Engineer: The surface this binder covers is mostly loops, with some strand and a little helix, on a peptidoglycan amidohydrolase family protein from Streptococcus suis. The binder is a nanobody, numbered sequentially along its chain.

Target: MTINLETSIRWMSDRVGKVSYSMDYRNGPNSYDCSSAVYYALMAGGAISAGWAVNTEYMHDWLIRNGYVLIAENKPFNAQRHDVFIWGKRGYSSGEGGHTGIFVDNVNIIHCNFKRNGITIDDYNKVSRSMYYYLYRPANQPSISNKSLDQLVKETLAGVHGNGDARKASLGNQYKPVMAVINGKATAAKKSIDELVQEVIA

Starting nanobody: QVQLQESGGGLVQAGGSLRLSCAASGYTFSEYAMGWYRQAPGKEREFVAAIAWDGGAKYADSVKGRFTISRDNAKNTVYLQMNSLKPEDTAVYYCAALDAWSLIPLYWGQGTQVTVSS

Folding the sequences together gives this model.
């Protein structure tokens, strides 16, 4: 069973600026909370129903049932488009705590939140703080962080990552090293994924 | 360490008003949303209201129109003005410092009792 992950992102992006944040009215269509927005986005992509819009505590098992794998538990990670993050140590929330959203590239998340009252796109590193966290990745999806710098350059030249702002969004924190190679200014592949992981950690 | 101290609870007749205060210390107040939760005997703790740094507020439906949350950032204090009180509002009211993005309660006060008599 495979979720249509682009349909899930589209469900979220169609609602940017059009819904509000509400824990009480979390099942739409006019408002959601963080976990219900992710739930309904994945449901739009064909996820297996949990029977209710899960909270962050129950989202772990629901993601695993839907073919996600745990990539990181409170450890550094390289995010990819379609990764789902969960904040809040499992078993230590009263079922109410936590935050969650979907990576749209290796830097930016789309998420429903109180601070901006609805679904917004934000830089994960400007949103995150010292909280216990998890990263889940859909199985069998190609990941940008698994690709060498050389392969990303080839894809970019072939138009896979778009142009301008779309390219920046698609490549995330790999944008700078990829453009350096394309523009003839980069040292080769040894400035690869490992250096970018350290920047995400910081 | 974040410390939160509630005050202003007490006994009030139905239809009356109370103003709860919560003084916060030990952190940068601007980095948190602030909130109120309540817990009646034998019930789970429930969300009442939250307020962002910029004053944007959210309320539980059961209190909307009757309760008003506000914050005085210069005094590091959050308030809950409770009007048109009902016996159903009887509970221990807890102040909380919340993650501004997720409303995860990160720190709790000790609570203040509100009792609404008929």
């Amino acid at each position: 069973m495979t979720i249509n992950l682009e349909t899930s992102i589209r469900w979220m992006s169609d609602r940017v600026g059009k819904v509000s944040y509400s824990m009480d009215y979390r099942n739409g269509p006019n408002s959601y909370d963080c976990s219900s927005a992710v739930y309904y986005a994945l449901m739009a992509g064909g996820a297996i129903s949990a029977g209710w819009a899960v909270n962050t505590e129950y989202m772990h098992d629901w993601l695993i049932r839907n073919g996600y794998v745990l990539i990181a538990e409170n450890k550094p990670f390289n995010a990819q488009r379609h990764d789902v993050f969960i904040w809040g140590k499992r078993g230590y929330s009263s079922g109410e705590g936590g935050h969650t959203g979907i990576f749209v590239d290796n830097v930016n998340i789309i998420h429903c939140n109180f601070k901006r009252n609805g679904i917004t796109i934000d830089d994960y590193n400007k949103v995150s703080r010292s909280m216990y966290y998890y990263l889940y990745r859909p199985a069998n999806q190609p990941s940008i962080s698994n690709k060498s710098l050389d392969q990303l350059v080839k894809e970019t030249l072939a138009g896979v990552h778009g142009n301008g702002d779309a390219r920046k969004a698609s490549l995330g924190n790999q944008y700078k090293p990829v453009m350096a190679v394309i523009n003839g200014k980069a040292t080769a592949a040894k400035k690869s994924i490992d250096e970018l992981v350290q920047e995400v950690i910081a | 360490q974040v410390q939160l101290q509630e005050s202003g609870g007490g006994l009030v007749q139905a239809g009356g008003s109370l103003r709860l205060s919560c003084a916060a210390s030990g952190y940068t107040f601007s980095e948190y949303a602030m909130g109120w939760y309540r817990q009646a005997p034998g019930k789970e703790r429930e969300f009442v209201a939250a307020i962002a740094w910029d004053g944007g507020a959210k309320y539980a439906d059961s209190v909307k129109g009757r309760f008003t949350i506000s914050r005085d950032n210069a005094k590091n204090t959050v308030y809950l003005q409770m009007n048109s009180l009902k016996p159903e509002d009887t509970a221990v009211y807890y102040c909380a410092a919340l993650d501004a993005w997720s409303l995860i309660p990160l720190y709790w006060g000790q609570g203040t009792q509100v009792t609404v008599s008929s």

Analyst: All structures and outcomes here are computed, so better and worse refer to predictions rather than measured binding. Each design is compared with its parent, the best one up to that point.

Engineer: What does tyrosine in place of Met34, in the binder's CDR1, do?

Analyst: It is predicted to be harmless, with no real gain, and the parent stays. Neither side chain keeps steady contact with the target, although the binder's Asp99 now rests against target Arg129, its existing salt-bridge partner.

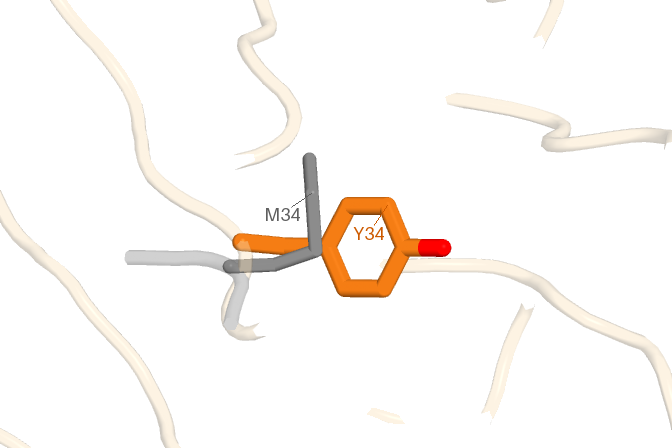
Tyrosine in place of Met34, with no target residue near enough to draw; close-ups show old side chains in gray, new ones in orange and target residues in blue. In every panel, a dashed line is a polar contact in that particular model; the text follows the consensus of the predictions, so the two can differ.

Engineer: And isoleucine in place of Ser102, in CDR3?

Analyst: That is expected to hurt, so serine stays. Serine lies against the target's His99, whereas the isoleucine design cannot be placed reliably. A larger, branched hydrophobic group may fit poorly here, but there are no dependable contacts to confirm it.

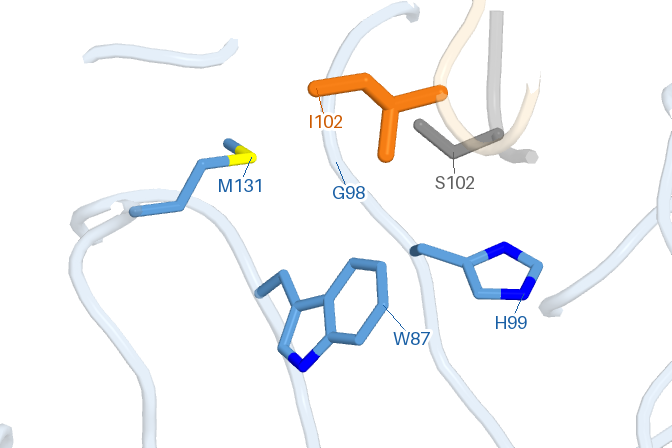
Isoleucine in place of Ser102, with target Trp87, Gly98, His99 and Met131.

Engineer: How does glutamine in place of Lys58, in CDR2, fare?

Analyst: Predicted affinity rises, and this design becomes the parent. Both residues lean on the target's Phe114, so the contacts leave the gain unexplained. Glutamine is neutral and can both donate and accept hydrogen bonds, which may suit this spot better than a positive charge.

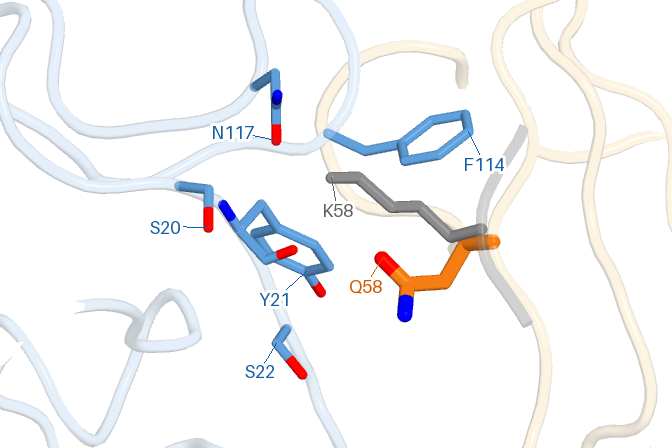
Glutamine in place of Lys58, with target Tyr21, Ser22, Phe114 and Asn117.

Engineer: What about serine in place of Asp99, in CDR3?

Analyst: It is predicted to destabilize the complex severely, and is dropped. The aspartate forms a salt bridge with target Arg129 and also touches target Met131. With serine, the model finds no trustworthy binding position. A short, neutral side chain cannot replace the charge pairing, which suggests that the bridge helps anchor the loop.

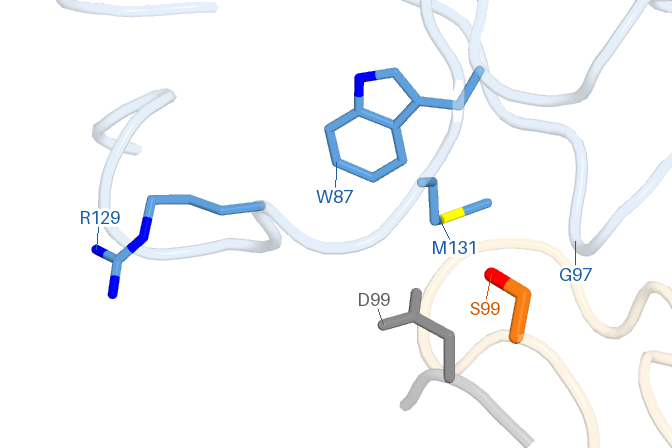
Serine in place of Asp99, with target Trp87, Gly97, Arg129 and Met131.

Engineer: Suppose the binder has threonine in place of Ser102.

Analyst: Predicted affinity falls, so the parent stands. Threonine keeps the contact with target His99 and adds target Trp87, while the binder's Gln58 gains a hydrogen bond to the backbone of target Tyr21. Those additions don't explain a loss. Since threonine retains the hydroxyl, its extra methyl group may be awkward to accommodate.

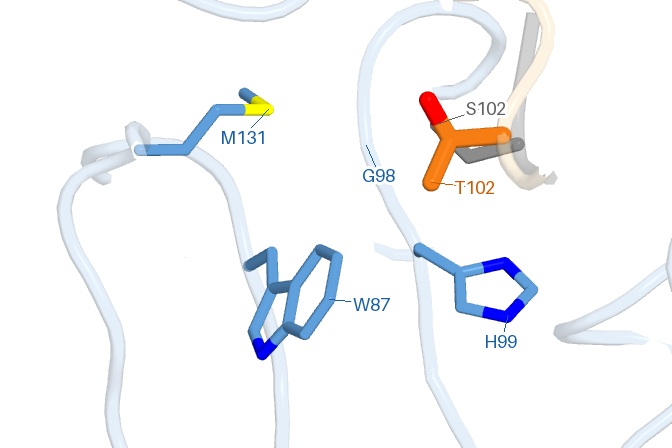
Threonine in place of Ser102, with target Trp87, Gly98, His99 and Met131.

Engineer: What comes of leucine in place of Tyr59, in CDR2?

Analyst: This mutation is expected to help, and it joins Gln58 in the new parent. Tyrosine and leucine each just graze the target's Asp24, so direct contacts offer no explanation. The effect could be indirect, through how the neighboring binder residues sit.

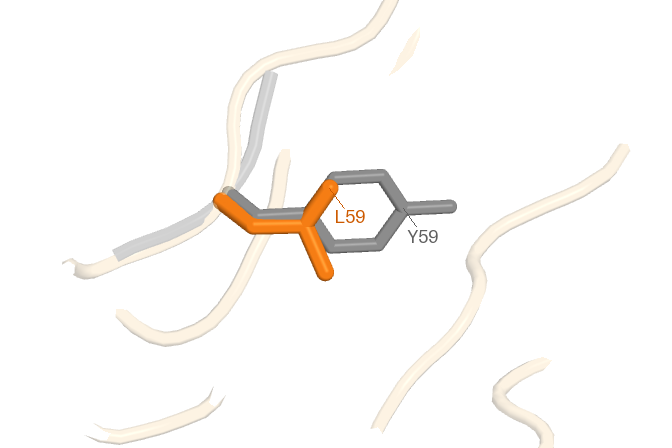
Leucine in place of Tyr59, with no target residue near enough to draw.

Engineer: And tyrosine in place of Leu103, in CDR3?

Analyst: That is predicted to be very harmful, and leucine stays. Leucine nestles against the target's Met23 and Phe114, a natural hydrophobic match. The tyrosine design has no reliable modelled placement, so I can only infer that a long, rigid ring fits this patch badly.

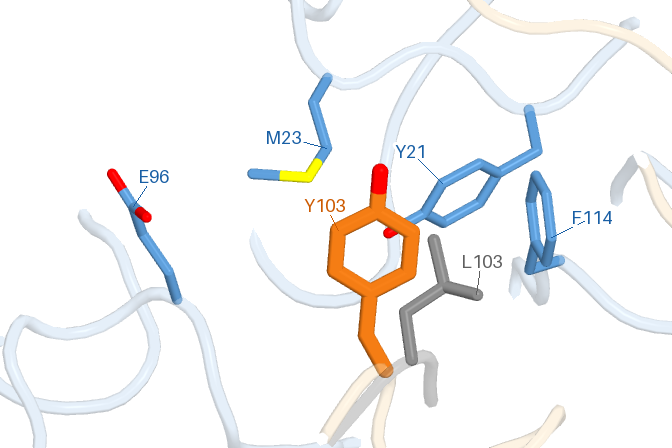
Tyrosine in place of Leu103, with target Tyr21, Met23, Glu96 and Phe114.

Engineer: What happens with arginine in place of Gly56, in CDR2?

Analyst: It is expected to enhance affinity and is carried forward with Gln58 and Leu59. Glycine hardly reaches target Phe114. Arginine hydrogen-bonds to the target's backbone at Phe114 and Lys115 and lies along its Asn117, probably benefiting from a long side chain tipped with donors. Elsewhere, the binder's Lys64 gains a salt bridge with target Asp24, while the binder's Asp61 loses a hydrogen bond to target Tyr25.

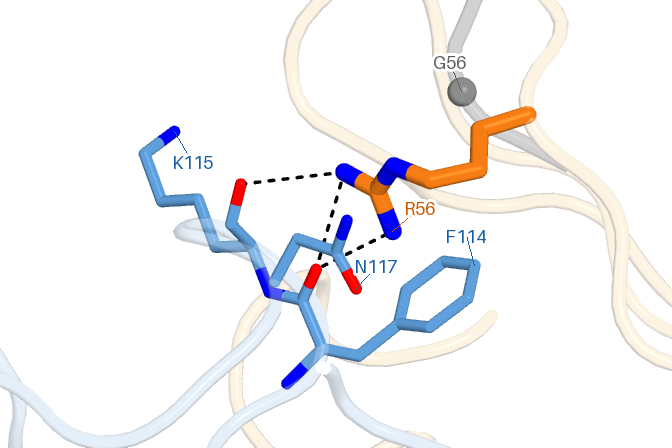
Arginine in place of Gly56, with target Phe114, Lys115 and Asn117.

Engineer: How about serine in place of Leu103?

Analyst: Affinity is predicted to fall, and the parent is unchanged. Serine still meets target Phe114 but gives up target Met23, which the binder's Asp99 mirrors by losing target Met131. A small polar group probably leaves the hydrophobic patch underfilled.

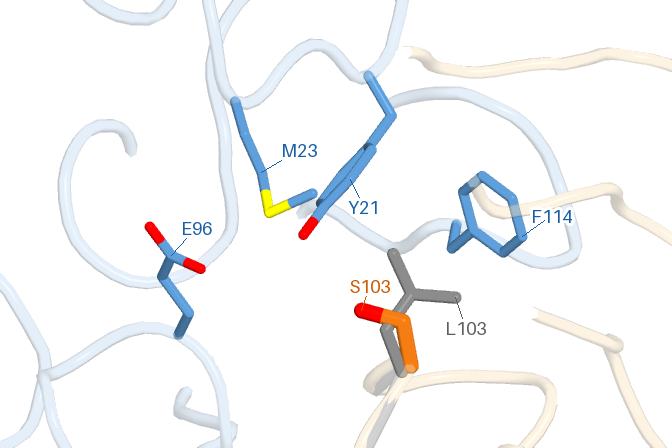
Serine in place of Leu103, with target Tyr21, Met23, Glu96 and Phe114.

Engineer: And phenylalanine in place of Leu103?

Analyst: This is expected to hurt badly, so it is not kept. The ring touches target Met23 and Phe114, just as leucine does. However, the binder's Arg56 loses its hydrogen bond to the backbone of target Lys115, and its Asp99 loses target Met131. Hydrophobicity alone seems insufficient, as the bulkier shape may disturb other parts of the interface.

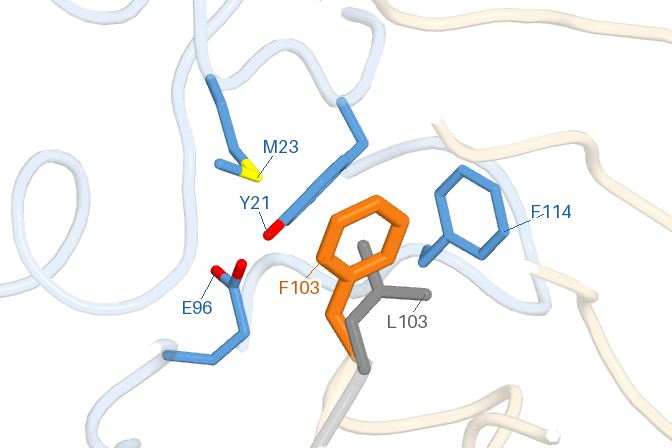
Phenylalanine in place of Leu103, with target Tyr21, Met23, Glu96 and Phe114.

Engineer: What does aspartate in place of Arg56 do?

Analyst: Predicted affinity drops steeply, and arginine stays. The hydrogen bonds to the target's backbone at Phe114 and Lys115 disappear, leaving only glancing contact with its Phe114 and Asn117. Aspartate is much shorter and cannot normally donate to backbone carbonyls, which likely accounts for the loss.

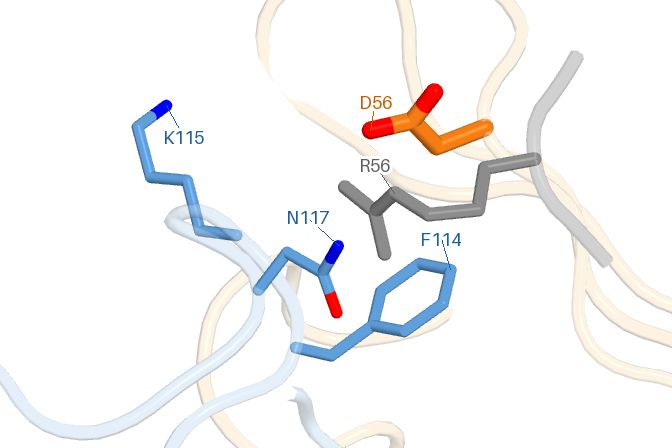
Aspartate in place of Arg56, with target Phe114, Lys115 and Asn117.

Engineer: How does glutamine in place of Ala52, in CDR2, compare?

Analyst: It is predicted to destabilize the complex greatly, and is set aside. Both side chains touch the target's Phe114, so the contacts alone don't show why. Alanine already reaches that ring with just a methyl group, and there may be no room for more.

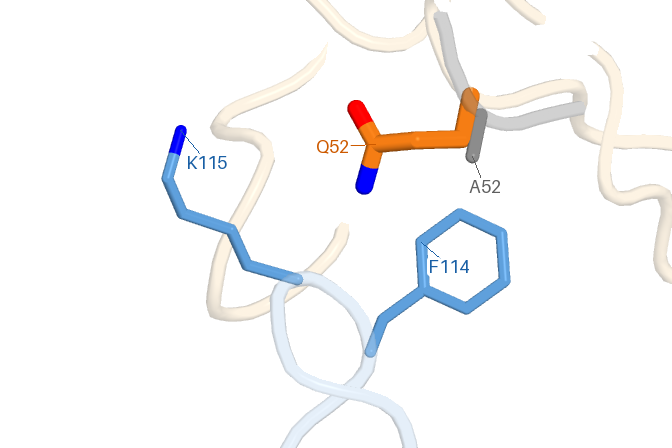
Glutamine in place of Ala52, with target Phe114 and Lys115.

Engineer: What about tryptophan in place of Ser102?

Analyst: The prediction is that it hurts a great deal, so serine remains. In this parent, serine touches target Trp87 and His99. Tryptophan keeps both and extends to target Val127, Arg129 and Met131, but the binder's Asp99 loses target Met131 and its Ile104 loses target Trp87. The ring seems to win its contacts by crowding its own neighbors.

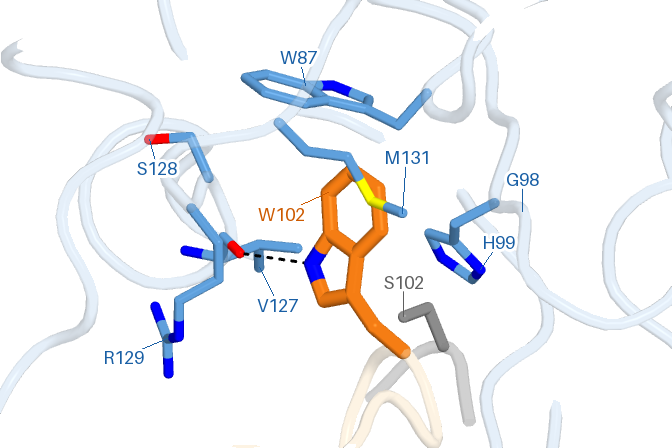
Tryptophan in place of Ser102, with target Trp87, His99, Val127, Arg129 and Met131.

Engineer: And lysine in place of Leu59?

Analyst: That is predicted to be neutral, so leucine is retained. Leucine only skims the target's Asp24, and lysine makes no lasting contact with the target. Having an opposite charge in the vicinity does not guarantee a salt bridge.

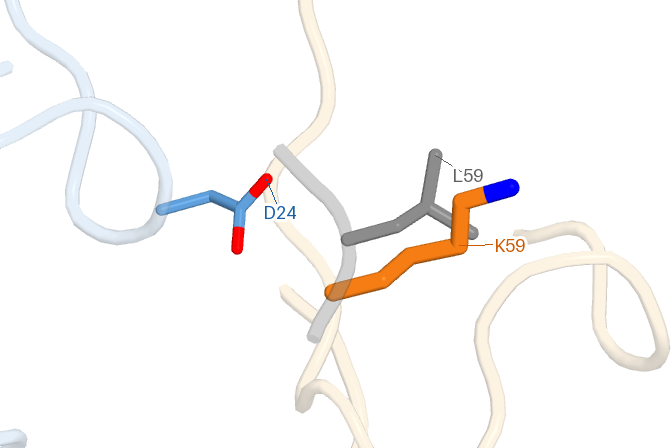
Lysine in place of Leu59, with target Asp24.

Engineer: What follows from tyrosine in place of Ser102?

Analyst: It is expected to reduce affinity sharply, and the parent holds. Tyrosine adds target Arg129 and Met131 to serine's partners, Trp87 and His99, while the binder's Asp99 again loses target Met131. As with tryptophan, the ring may intrude where that aspartate sits.

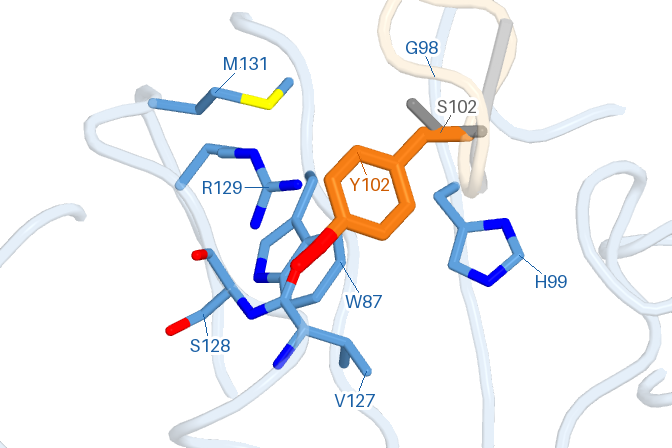
Tyrosine in place of Ser102, with target Trp87, His99, Arg129 and Met131.

Engineer: Suppose there is valine in place of Ala52.

Analyst: Valine is predicted to be highly harmful, and alanine stays. The contact with target Phe114 persists, giving no direct explanation. Still, polar glutamine and nonpolar valine both fare poorly, which points to size as the likely problem.

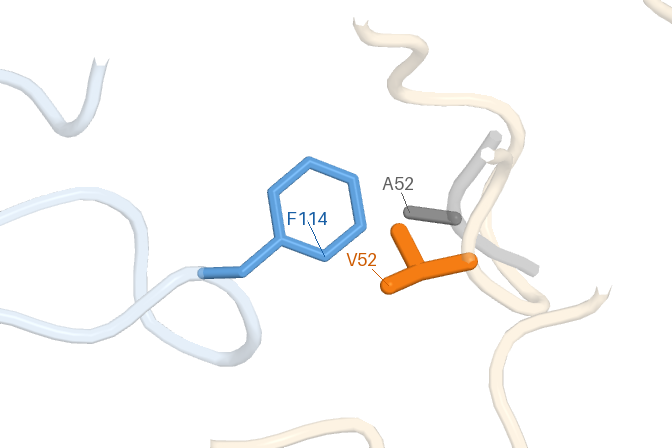
Valine in place of Ala52, with target Phe114.

Engineer: What does tyrosine in place of Leu103 do now that the parent carries Arg56?

Analyst: Again it is expected to hurt severely, and it is not adopted. This time the ring is modelled against target Tyr21 as well as leucine's partners, Met23 and Phe114. The binder's Trp101 loses its backbone-to-backbone hydrogen bond with target Phe114 and gains a backbone hydrogen bond to target His99, while the binder's Ile104 loses target Trp87. That suggests CDR3 shifts to accommodate the ring.

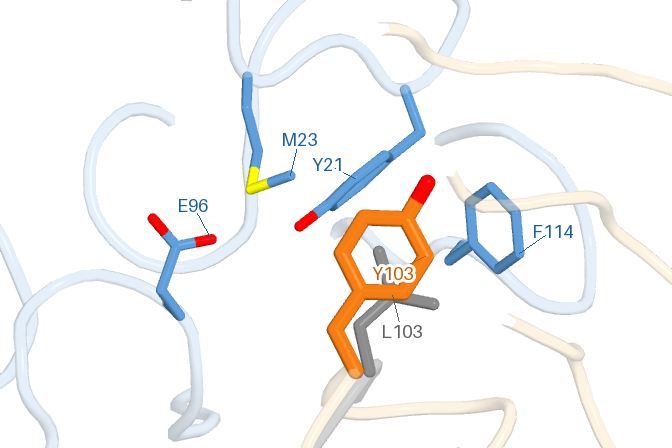
Tyrosine in place of Leu103, with target Tyr21, Met23, Glu96 and Phe114.

Engineer: And methionine in place of Ala33, in CDR1?

Analyst: Predicted affinity falls a long way, so alanine is kept. Both residues touch target Phe114, but the surroundings rearrange. The binder's Arg56 gains contact with that residue, and its Ser102 gains a backbone hydrogen bond with target Gly98. Against that, the binder's Phe47 loses target Met23, and its Arg56 and Trp101 lose hydrogen bonds to the target's backbone at Lys115 and Phe114, respectively. The longer side chain probably pries open a close fit.

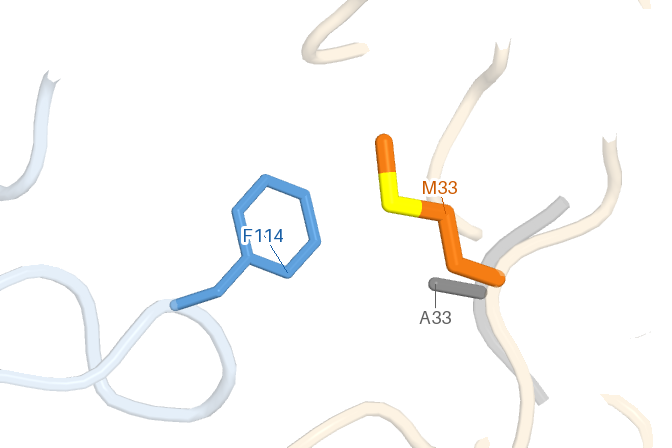
Methionine in place of Ala33, with target Phe114.

Engineer: Which design is best overall?

Analyst: The one with arginine in place of Gly56, glutamine in place of Lys58 and leucine in place of Tyr59. It is predicted to be far better than the start, with moderate confidence in the modelled interface.

Final nanobody: QVQLQESGGGLVQAGGSLRLSCAASGYTFSEYAMGWYRQAPGKEREFVAAIAWDGRAQLADSVKGRFTISRDNAKNTVYLQMNSLKPEDTAVYYCAALDAWSLIPLYWGQGTQVTVSS

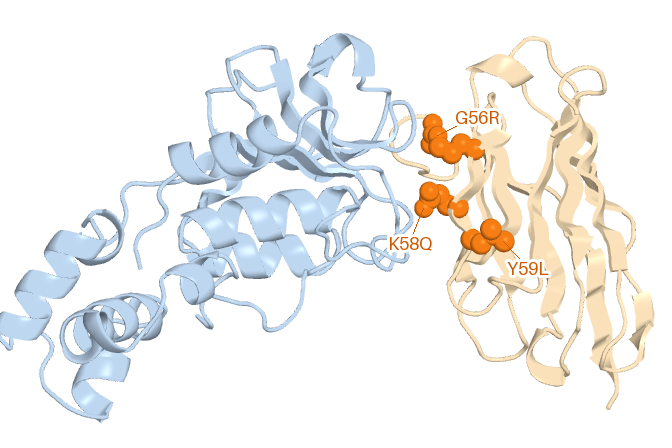
The whole final complex, with the target in pale blue, the binder in pale orange and side chains that differ from the start as orange spheres.

Engineer: So what does this target want from a binder?

Analyst: The predictions favor a close fit around target Phe114, with small alanines at binder positions 33 and 52 and leucine at 103, which also covers target Met23. In CDR2, they favor a long hydrogen-bond donor at 56 and glutamine at 58, which in the final model bonds to the target's backbone at Tyr21 and Met23. Leucine and lysine do about equally well at 59.

In CDR3, they favor aspartate at 99 to pair with target Arg129, and a small serine at 102. The binder's Trp101 lies across target His111, Asn113, Lys115, Arg116, Asp122 and Val127, and its Ala100 and Ile104 add further contact, though these positions are untested. The predictions argue against extra bulk at binder positions 33, 52 and 102, aromatic rings or serine at 103, aspartate at 56, and giving up the charge at 99. On this surface, a side chain that touches more of the target is often predicted to bind worse, especially when its neighbors lose their own contacts.